# Reading a Nanobody Interface, One Mutation at a Time

The target is a tetratricopeptide repeat protein from Beauveria.

Target sequence: MPYFKMPAYFKKPDYRDWPEEQQLRWCDNQIQLIDAALEAEDYLTALHFCDVALERIGYWPRYSFYIKLLYIYKSRACRCLGRDAEAAVWYKRAKIEYDRENRGE

Starting nanobody, numbered sequentially along the chain as shown: QVQLVESGGGLVQAGGSLRLSCAASGFIFSLFRIAWYRQAPGKEREWVAAISPLGSAIKYADSVKGRFTISRDNAKNTVYLQMNSLKPEDTAVYYCYVEFEGDYWGQGTQVTVSA

Computed backbone of the complex, before any changes:
């Protein structure tokens, strides 16, 4: 059985520890994927990509703009699927984040 | 209060160019898709172009593809429509539009293209 411990410098990088430039590049790439899904009218795929992005961005507390944008994207996708009540919930969440930031966070 | 204010319309000869602007306020502009529509006399309002919040996805109606370019400047809360190679058929009132808890329209700017 392997009992070797990998030295610390051989550890596989964890996205939670990515440098800021890589975090931002990943966020931009996710937005592009979501935009492409929305333009293809593939709203279920758009929602899935939003959820993947929200889960990961939650480890990077400095990206509230992306969180708000993802909520608005979810709201749009839900509305296009005819899920108006769910769309309103996601819009309200984006507004809550916006109001929190205006209090000086 | 959502406000959208179009400007840059005018009279131009066929083959000419105009650049329309839409100044936005009352919402977080950078989070919302913005679209341009137009309405010719006696006709229904028709979609022209749209741009995603970060500008990564852009779409045009077939009738304007290759001639019109939509862009946005999120720092200035402004969307633009560069209209080149204008035709008399482009004559219309041009409106910007945002879906923000409902449908919001600007007051429109008149574009008139003479033969």
């Amino acid at each position: 059985m392997p009992y070797f411990k990998m030295p610390a410098y051989f550890k596989k990088p964890d996205y939670r520890d990515w440098p800021e430039e890589q975090q931002l590049r990943w966020c931009d790439n996710q937005i592009q994927l979501i935009d492409a899904a929305l333009e293809a009218e593939d709203y279920l795929t758009a929602l899935h990509f939003c959820d993947v992005a929200l889960e990961r961005i939650g480890y990077w507390p400095r990206y509230s703009f992306y969180i708000k944008l993802l909520y608005i994207y979810k709201s749009r996708a839900c509305r296009c699927l005819g899920r108006d009540a769910e769309a309103a919930v996601w819009y309200k969440r984006a507004k809550i984040e916006y109001d929190r930031e205006n209090r000086g966070e | 209060q959502v406000q959208l204010v179009e400007s840059g319309g005018g009279l131009v000869q066929a083959g000419g160019s105009l650049r329309l602007s839409c100044a936005a306020s009352g919402f977080i502009f950078s989070l919302f898709r913005i679209a341009w529509y137009r309405q010719a006399p006696g006709k229904e309002r028709e979609w022209v172009a749209a741009i995603s919040p970060l500008g990564s996805a852009i779409k045009y109606a077939d009738s304007v593809k290759g001639r019109f370019t939509i862009s946005r400047d999120n720092a200035k809360n402004t969307v633009y429509l560069q209209m080149n190679s204008l035709k008399p058929e482009d004559t219309a009132v041009y409106y910007c539009y945002v879906e923000f808890e409902g449908d919001y329209w600007g007051q429109g700017t008149q574009v008139t293209v003479s033969a």

Every structure here is a computed model, and every verdict on binding is judged from those models; nothing has been measured in a laboratory.

## 1. Leucine 31 to methionine, proline 53 to tryptophan

Leu31 sits in the nanobody's first binding loop, CDR1, against the target's Phe65, Lys68, Leu69 and Ile72. Pro53, in the second loop, CDR2, rests on the target's Leu69 and Tyr73. What happens if leucine 31 becomes methionine and proline 53 becomes tryptophan?

Prediction: the double variant scores far below the starting design, which stays the best design so far. The model finds no trustworthy placement for it, so its new contacts cannot be read. Tryptophan is much bulkier than proline and may not fit, but either mutation could be at fault.

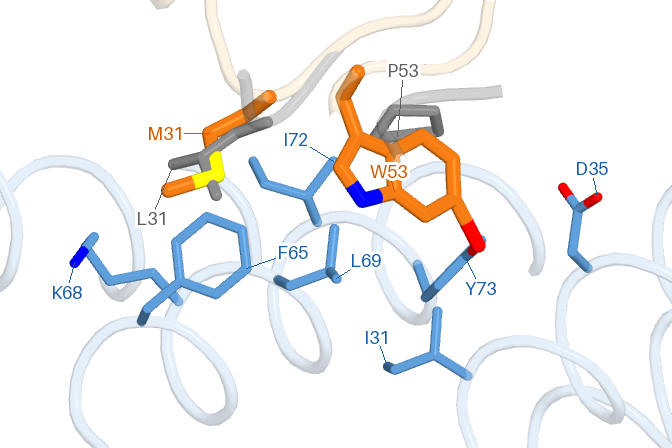
Leu31 to methionine and Pro53 to tryptophan, old side chains gray, new ones orange, and target residues including Phe65, Leu69, Ile72 and Tyr73 blue. The close-ups each come from a single predicted structure, whose polar contacts are dashed; the text counts only contacts that most of the models share.

## 2. Alanine 57 to tryptophan

Ala57, in CDR2, makes a small contact with the target's Asp35. Does a large aromatic side chain change matters here?

Prediction: alanine 57 to tryptophan is close to neutral, and the starting design is kept. Trp57 touches the target's Asp35, Ala36 and Glu39, a wider footprint than alanine had. Meanwhile the binder's Phe32 loses its contact with the target's Tyr91, and Lys59 no longer packs against Glu39. The gains and losses may roughly cancel.

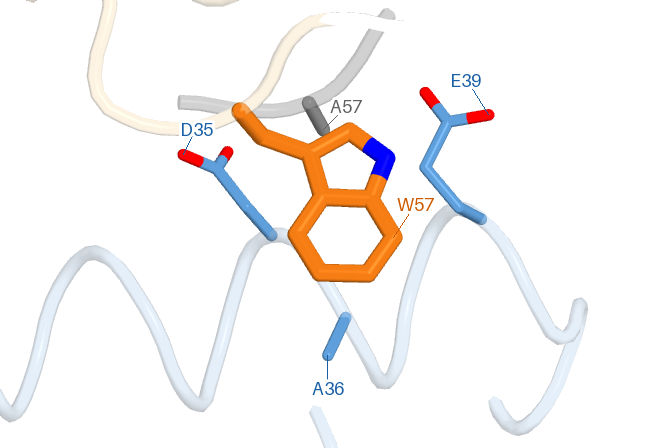
Ala57 to tryptophan, beside the target's Asp35, Ala36 and Glu39.

## 3. Leucine 31 to isoleucine, lysine 59 to arginine

Leu31 returns, with its contacts to the target's Phe65, Lys68, Leu69 and Ile72. Lys59, in CDR2, packs on the target's Glu39 and forms a salt bridge with it. Both mutations look conservative: leucine 31 to isoleucine keeps a greasy side chain of the same size, and lysine 59 to arginine keeps the positive charge. Is similar chemistry enough?

Prediction: the pair is strongly deleterious, and the starting design remains the best. Again no reliable pose emerges, so there are no new contacts to interpret. Isoleucine is branched differently from leucine, which may matter in a closely packed spot, though the arginine cannot be ruled out as the cause.

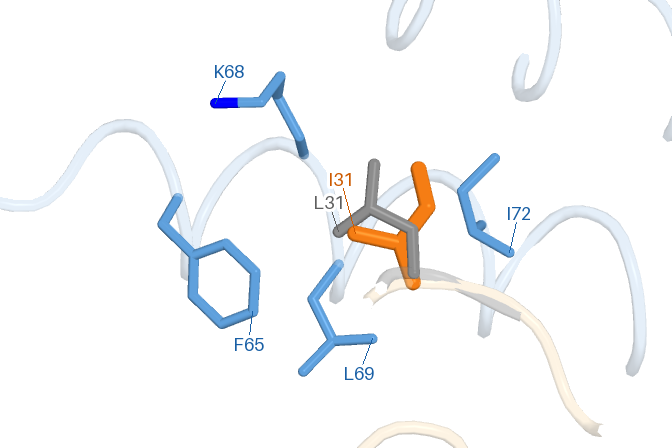
Leu31 to isoleucine, laid onto the earlier design's pose, near the target's Phe65, Lys68, Leu69 and Ile72.

## 4. Leucine 31 to tyrosine, serine 56 to aspartate

Here leucine 31, still among the same four target residues, becomes tyrosine. Serine 56, a CDR2 residue hydrogen-bonded to the target's Asp35, becomes aspartate. How does the interface take an aromatic ring at one site and a negative charge at the other?

Prediction: this variant is expected to bind far worse, so the starting design stands. The modelled placement is too uncertain to show what the new side chains touch. One plausible cause is repulsion, since Asp56 would bring a negative charge towards the target's negatively charged Asp35. The share owed to Tyr31 is unknown.

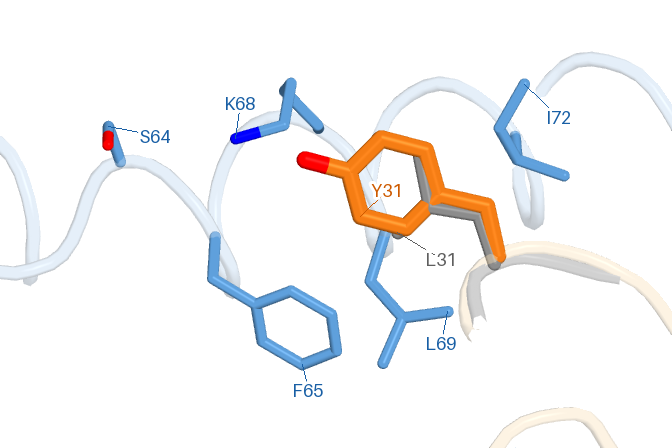
Leu31 to tyrosine, laid onto the earlier design's pose, near the target's Phe65, Lys68, Leu69 and Ile72.

## 5. Isoleucine 28 to methionine

Ile28 lies in CDR1 and packs on a single target residue, Tyr98. Methionine is also nonpolar, but longer and unbranched. What does that shape do here?

Prediction: isoleucine 28 to methionine is beneficial, and the variant becomes the best design so far. Met28 now packs on the target's Tyr91 and Lys95 as well as Tyr98. Its longer, more flexible side chain probably lets it cover more of this surface. As the only mutation made, it can take the credit for the predicted gain.

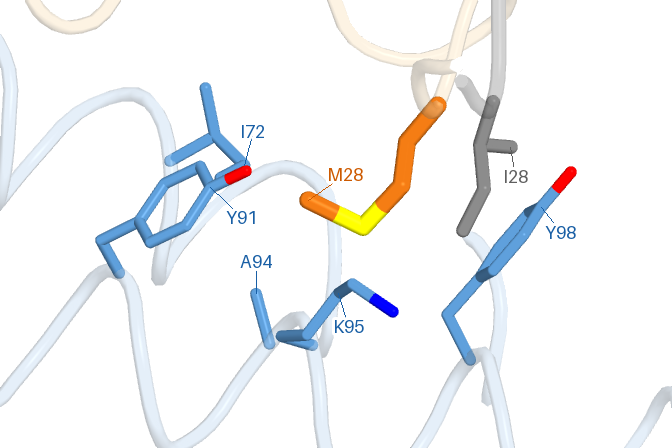
Ile28 to methionine, near the target's Tyr91, Lys95 and Tyr98.

## 6. Phenylalanine 32 to tyrosine, arginine 33 to isoleucine

Phe32, in CDR1, packs on the target's Ile72 and Tyr91. Its neighbour Arg33 sits close to the target's Arg76, an apparently awkward pairing of like charges. What if phenylalanine 32 gains a hydroxyl as tyrosine, and arginine 33 loses its charge as isoleucine?

Prediction: binding is severely diminished, and the Met28 design is retained. No dependable pose is available to show the new contacts. Tyrosine's added polar group may be unwelcome beside Ile72, but this pair does not reveal how much each mutation costs.

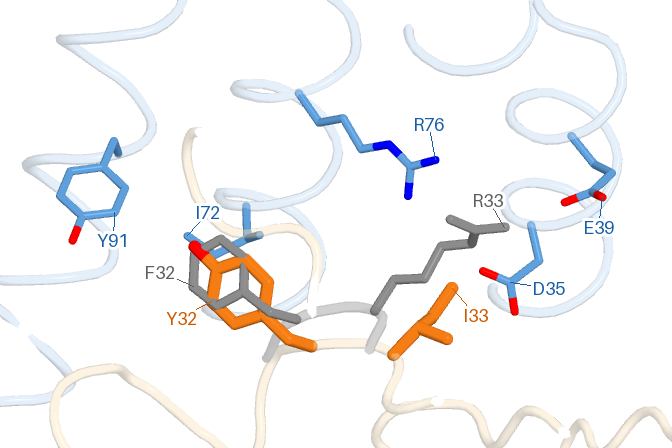
Phe32 to tyrosine and Arg33 to isoleucine, near the target's Glu39, Ile72, Arg76 and Tyr91.

## 7. Phenylalanine 32 to tryptophan, alanine 57 to glutamine

Phe32 starts from its contacts with the target's Ile72 and Tyr91, and Ala57 from its contact with Asp35. Could a larger aromatic at 32 and a polar side chain at 57 serve better?

Prediction: the variant scores below the best design so far, which is unchanged. Trp32 keeps Ile72 but exchanges Tyr91 for the target's Arg76. Gln57 touches the target's Gln32 rather than Asp35. Elsewhere, Ser52 loses its hydrogen bond to Asp35, and Pro53 loses Tyr73. Tryptophan's extra bulk may have shifted the loops, but the two mutations are not separated.

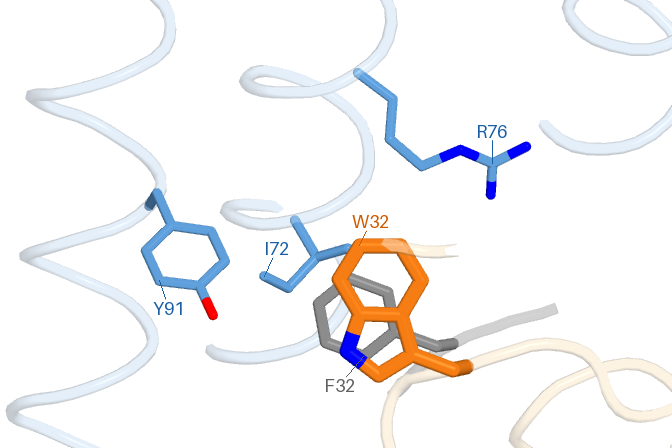
Phe32 to tryptophan, near the target's Ile72, Arg76 and Tyr91.

## 8. Serine 52 to arginine, serine 56 to leucine

Ser52 and Ser56, both in CDR2, each hydrogen-bond to the target's Asp35. Arginine at 52 offers a positive charge to an acidic patch; leucine at 56 offers a greasy side chain. Which way does the balance tip?

Prediction: this combination is expected to bind worse, and the Met28 design is carried on. Arg52 does form salt bridges with the target's Asp35 and Glu39. Leu56, however, makes only marginal contact with Asp28, and the binder's Leu54 loses Ile31 and Leu69. Leucine cannot replace serine's hydrogen bond, which may be part of the cost.

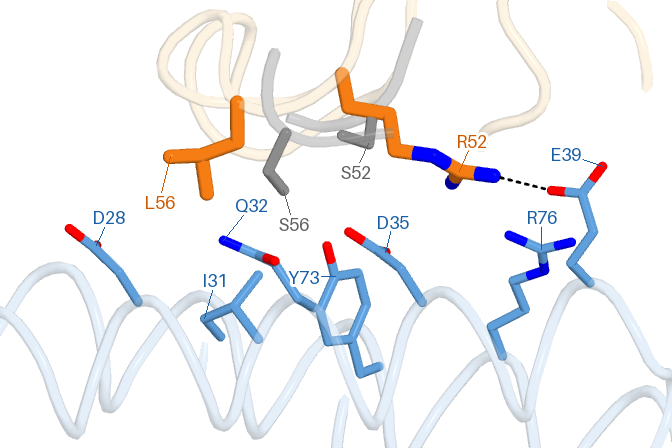
Ser52 to arginine and Ser56 to leucine, near the target's Asp28, Asp35 and Glu39.

## 9. Serine 52 to asparagine, phenylalanine 100 to tyrosine

Ser52 hydrogen-bonds to the target's Asp35. Phe100, in the third loop, CDR3, packs on the target's Tyr91. Both replacements, asparagine at 52 and tyrosine at 100, are polar. Do they shift the result?

Prediction: there is little to separate this variant from the best design so far, which stays in place. Asn52 keeps the hydrogen bond to Asp35, and Tyr100 still packs on Tyr91. Like replaces like in both places, which may explain the flat result, although several neighbouring contacts rearrange.

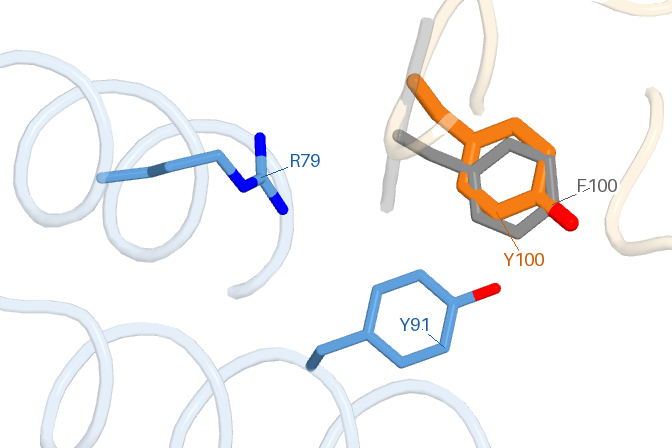
Phe100 to tyrosine, near the target's Arg79 and Tyr91.

## 10. Serine 30 to glycine, serine 52 to lysine

Ser30, in CDR1, only grazes the target's Phe65, while Ser52 holds its hydrogen bond to Asp35. Glycine removes the side chain at 30, and lysine brings a positive charge to 52. Does the charge pay for itself?

Prediction: the pair diminishes binding, so the Met28 design persists. Lys52 gains a salt bridge with the target's Asp35, and Gly30 makes only slight contact with Phe65 and Tyr98. Yet Phe32 loses Tyr91, Pro53 loses Tyr73 and Leu54 loses Leu69. The new charge pair may not repay that lost packing, and glycine's flexibility could also contribute.

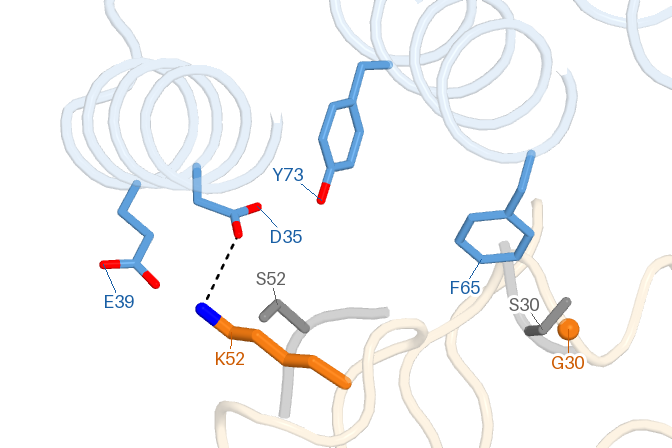
Ser52 to lysine and Ser30 to glycine, near the target's Asp35, Glu39 and Phe65.

## 11. Leucine 54 to phenylalanine, phenylalanine 100 to aspartate

Leu54, in CDR2, nestles against the target's Ile31, Phe65 and Leu69. Phe100 packs on Tyr91 from CDR3. What follows if leucine 54 grows into phenylalanine while phenylalanine 100 becomes a charged aspartate?

Prediction: the outcome is deleterious, and the Met28 design holds its place. Phe54 keeps Phe65 and adds Tyr66, but gives up Ile31 and Leu69. Asp100 swaps its Tyr91 packing for a salt bridge with the target's Arg76. Ser52 and Ser56 both lose their hydrogen bonds to Asp35. Phenylalanine may be too large for leucine's place, though the aspartate is an equal suspect.

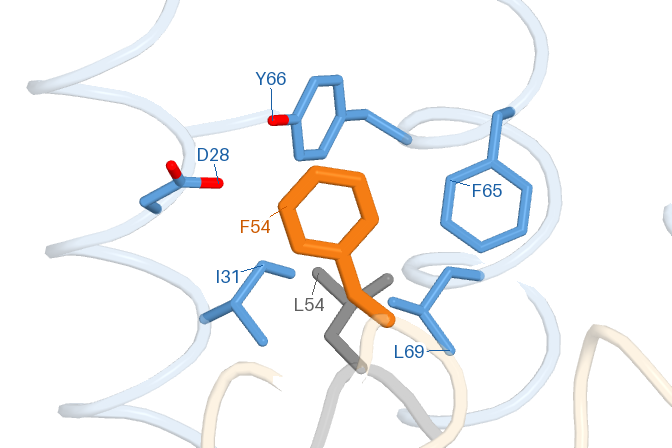
Leu54 to phenylalanine, near the target's Ile31, Phe65, Tyr66 and Leu69.

## 12. Arginine 33 to phenylalanine

Arg33 still faces a like charge on the target's Arg76. Is an uncharged aromatic side chain an improvement?

Prediction: arginine 33 to phenylalanine, made alone, binds far worse, and the Met28 design is kept. Phe33 packs on the target's Leu38, Tyr73 and Arg76, which looks like a gain on paper. These contacts do not explain so large a drop. The lesson is one of caution: more contacts need not mean better predicted binding.

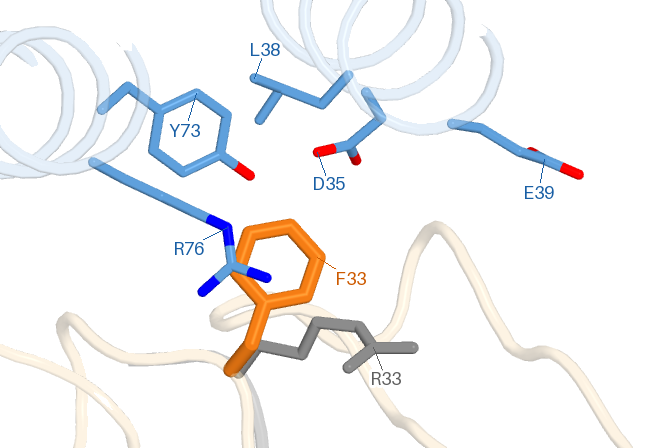
Arg33 to phenylalanine, near the target's Leu38, Tyr73 and Arg76.

## 13. Alanine 57 to tryptophan, phenylalanine 100 to asparagine

Tryptophan returns at 57, where alanine touches the target's Asp35, now joined by asparagine in place of Phe100, which packs on Tyr91. How does the pair fare on the Met28 background?

Prediction: the variant scores above its parent and becomes the best design so far. Trp57 packs on Asp35 and Glu39, while Asn100 keeps its contact with Tyr91 and adds a hydrogen bond to it. That polar interaction may help. Tryptophan 57 alone was about neutral on the starting design, but asparagine 100 has not been tested by itself.

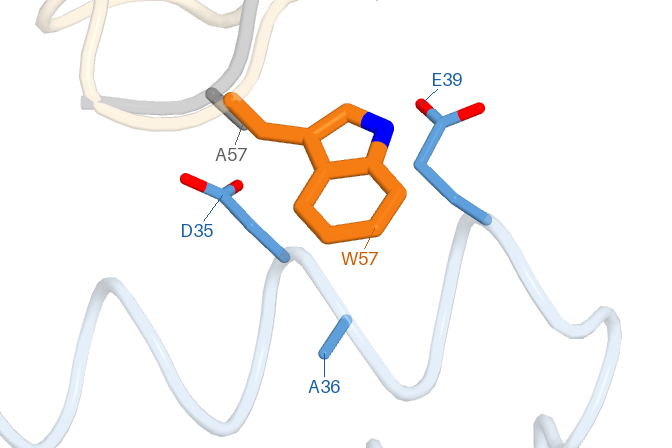
Ala57 to tryptophan, near the target's Asp35, Ala36 and Glu39.

## 14. Glycine 55 to serine, glutamate 99 to aspartate

Gly55, in CDR2, has no steady contact with the target. Glu99, in CDR3, forms a salt bridge with the target's Arg79. Does it matter if glycine 55 becomes serine and glutamate 99 becomes the shorter aspartate?

Prediction: the pair boosts binding and is carried forward as the best design so far. Curiously, neither Ser55 nor Asp99 shows a steady target contact in this model, and the salt bridge is missing. Ser30 does regain packing on Phe65. The contacts do not account for the improvement, nor do they say which mutation matters.

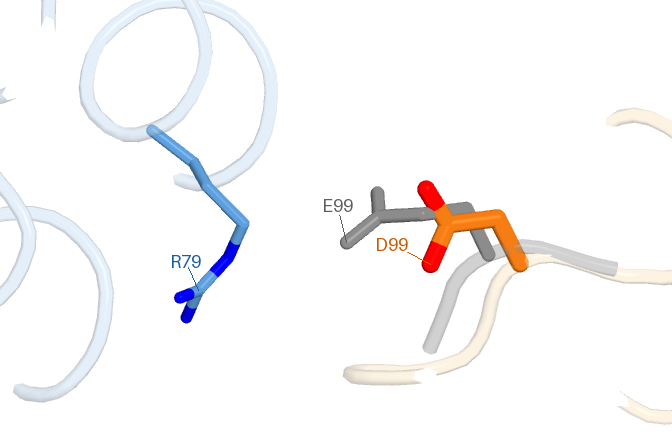
Glu99 to aspartate, near the target's Arg79.

## 15. Tryptophan 57 to serine

Trp57 packs on the target's Asp35 and Glu39. Can a small polar side chain do the same job?

Prediction: tryptophan 57 to serine binds worse, and the parent design remains. Ser57 reaches only Asp35. Lys59 recovers its packing on Glu39, but Arg33 loses its own contact there, and Ser56 loses Gln32. Serine's smaller surface is the likely reason, and in this background the tryptophan appears to be useful.

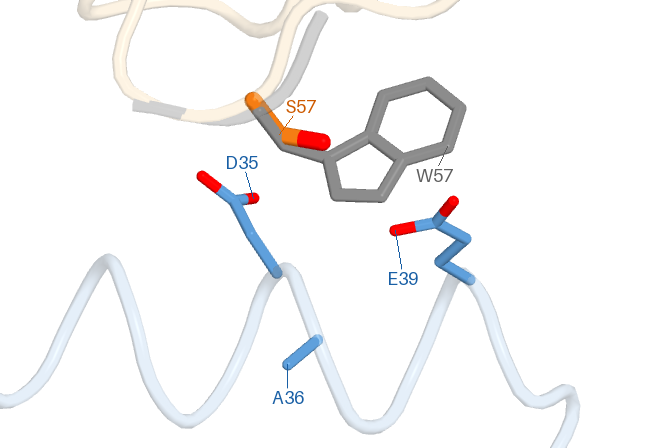
Trp57 to serine, near the target's Asp35, Ala36 and Glu39.

## 16. Leucine 54 to isoleucine, serine 56 to valine

Leu54 packs on the target's Ile31, Phe65 and Leu69. Ser56 touches Gln32 and hydrogen-bonds to Asp35. What do two branched, greasy side chains, isoleucine at 54 and valine at 56, do in their place?

Prediction: the double variant is expected to bind worse and is not carried forward. Ile54 exchanges Leu69 for the target's Asp28, keeping Ile31 and Phe65. Val56 still touches Gln32 but loses the hydrogen bond to Asp35, as a nonpolar side chain would. That loss is a reasonable suspect, not a proven one.

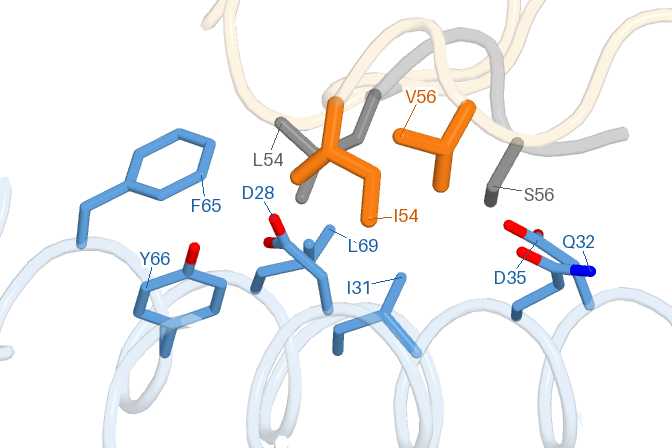
Leu54 to isoleucine and Ser56 to valine, near the target's Asp28, Gln32, Asp35 and Leu69.

## 17. Glutamate 101 to glutamine

Glu101, in CDR3, packs on the target's Tyr91. Glutamine is nearly the same size but carries no charge. Is the charge doing any work?

Prediction: the change is neutral, and the best design so far is unaltered. Gln101 packs on Tyr91 just as glutamate does. The negative charge therefore seems to contribute little at this position.

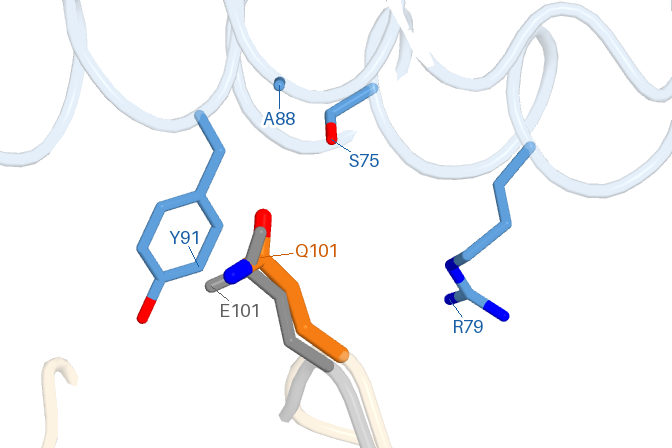
Glu101 to glutamine, near the target's Arg79 and Tyr91.

## 18. Phenylalanine 32 to tyrosine, asparagine 100 to tyrosine

Phe32 packs on the target's Ile72 and Tyr91, and Asn100 both packs on and hydrogen-bonds to Tyr91. Would tyrosine suit both places?

Prediction: the variant scores below its parent, which stays the best. Tyr100 retains both kinds of contact with Tyr91, but Tyr32 holds only Ile72. The added hydroxyl at 32 may again sit poorly in a greasy setting, though the change at 100 could share the blame.

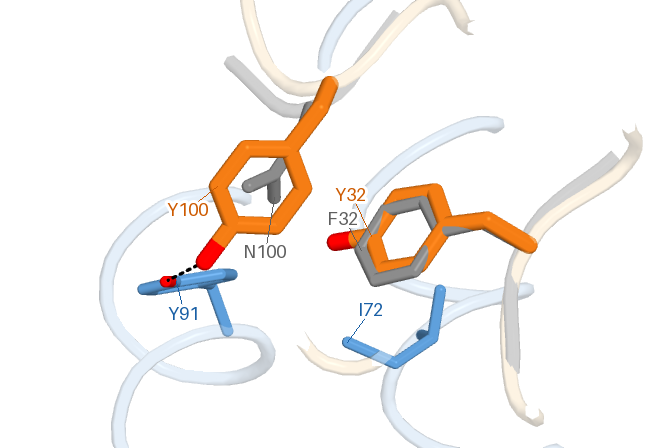
Phe32 to tyrosine and Asn100 to tyrosine, near the target's Ile72 and Tyr91.

## 19. Leucine 54 to isoleucine, glutamate 101 to methionine

Isoleucine comes back at 54, where leucine packs on the target's Ile31, Phe65 and Leu69. This time its partner is methionine at 101, replacing a glutamate that touches Tyr91. Does the new company change the result?

Prediction: this pair is beneficial and becomes the best design so far. Ile54 contacts Asp28, Ile31 and Phe65, while Met101 spreads over the target's Arg79, Ala87 and Tyr91. Methionine's flexible, nonpolar side chain may explain the gain, but isoleucine 54 has not been tested alone.

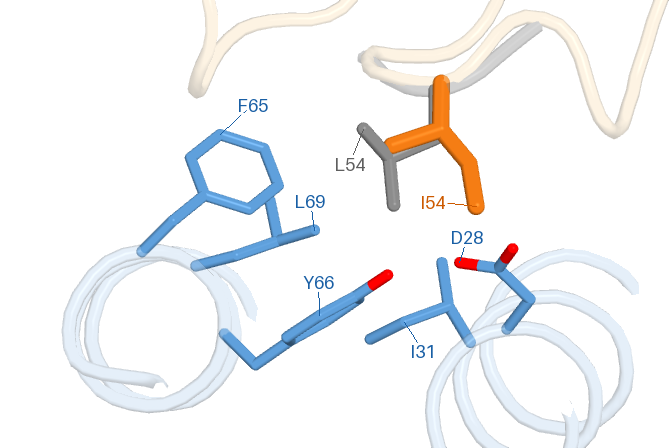
Leu54 to isoleucine, near the target's Asp28, Ile31, Phe65 and Leu69.

## The final design

The last variant is the overall best, and is predicted to bind far better than the starting design. It carries Met28, Ile54, Ser55, Trp57, Asp99, Asn100 and Met101. In its model, Asp99 does form a salt bridge with the target's Arg79, and Arg33 pairs with Glu39.

Final sequence: QVQLVESGGGLVQAGGSLRLSCAASGFMFSLFRIAWYRQAPGKEREWVAAISPISSWIKYADSVKGRFTISRDNAKNTVYLQMNSLKPEDTAVYYCYVDNMGDYWGQGTQVTVSA

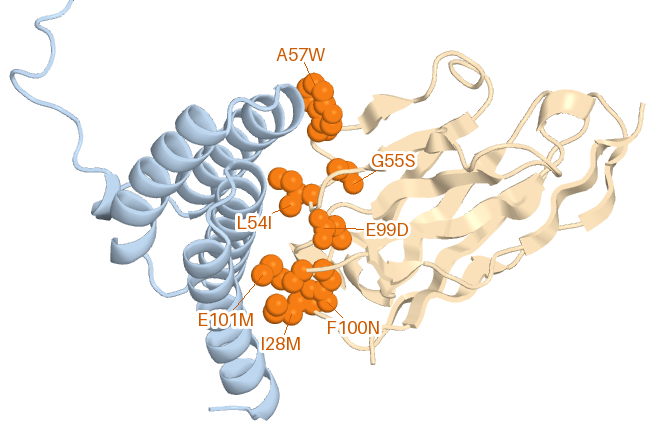
The whole final complex, target pale blue and nanobody pale orange, with the side chains that differ from the start as orange spheres.

## What this target wants from a binder

The predictions favor a greasy CDR1 set against the target's helices. Position 28 suits a long, flexible nonpolar side chain, as methionine shows by itself. Leucine 31 is best left alone: methionine, isoleucine and tyrosine all came with large losses, though always beside another mutation. Phenylalanine is favored at 32 over tyrosine or tryptophan, with the same reservation. Arginine 33 should stay, since phenylalanine alone was costly.

In CDR2, the acidic patch around the target's Asp35 and Glu39 favors small hydrogen-bonding residues at 52 and 56. Asparagine is tolerated at 52, while arginine and lysine came with losses despite their salt bridges. At 56, aspartate, leucine and valine all appeared in weaker variants. Tryptophan at 57 is favored in the later background. Position 54 wants a medium-sized nonpolar side chain: leucine and isoleucine both appear in strong designs, and phenylalanine does not.

In CDR3, the predictions favor asparagine at 100, near Tyr91, and a flexible nonpolar residue at 101, while aspartate at 99 is acceptable. None of these three was isolated. Above all, avoid judging a mutation by its contact count alone, because new salt bridges and wider packing sometimes accompanied weaker predicted binding.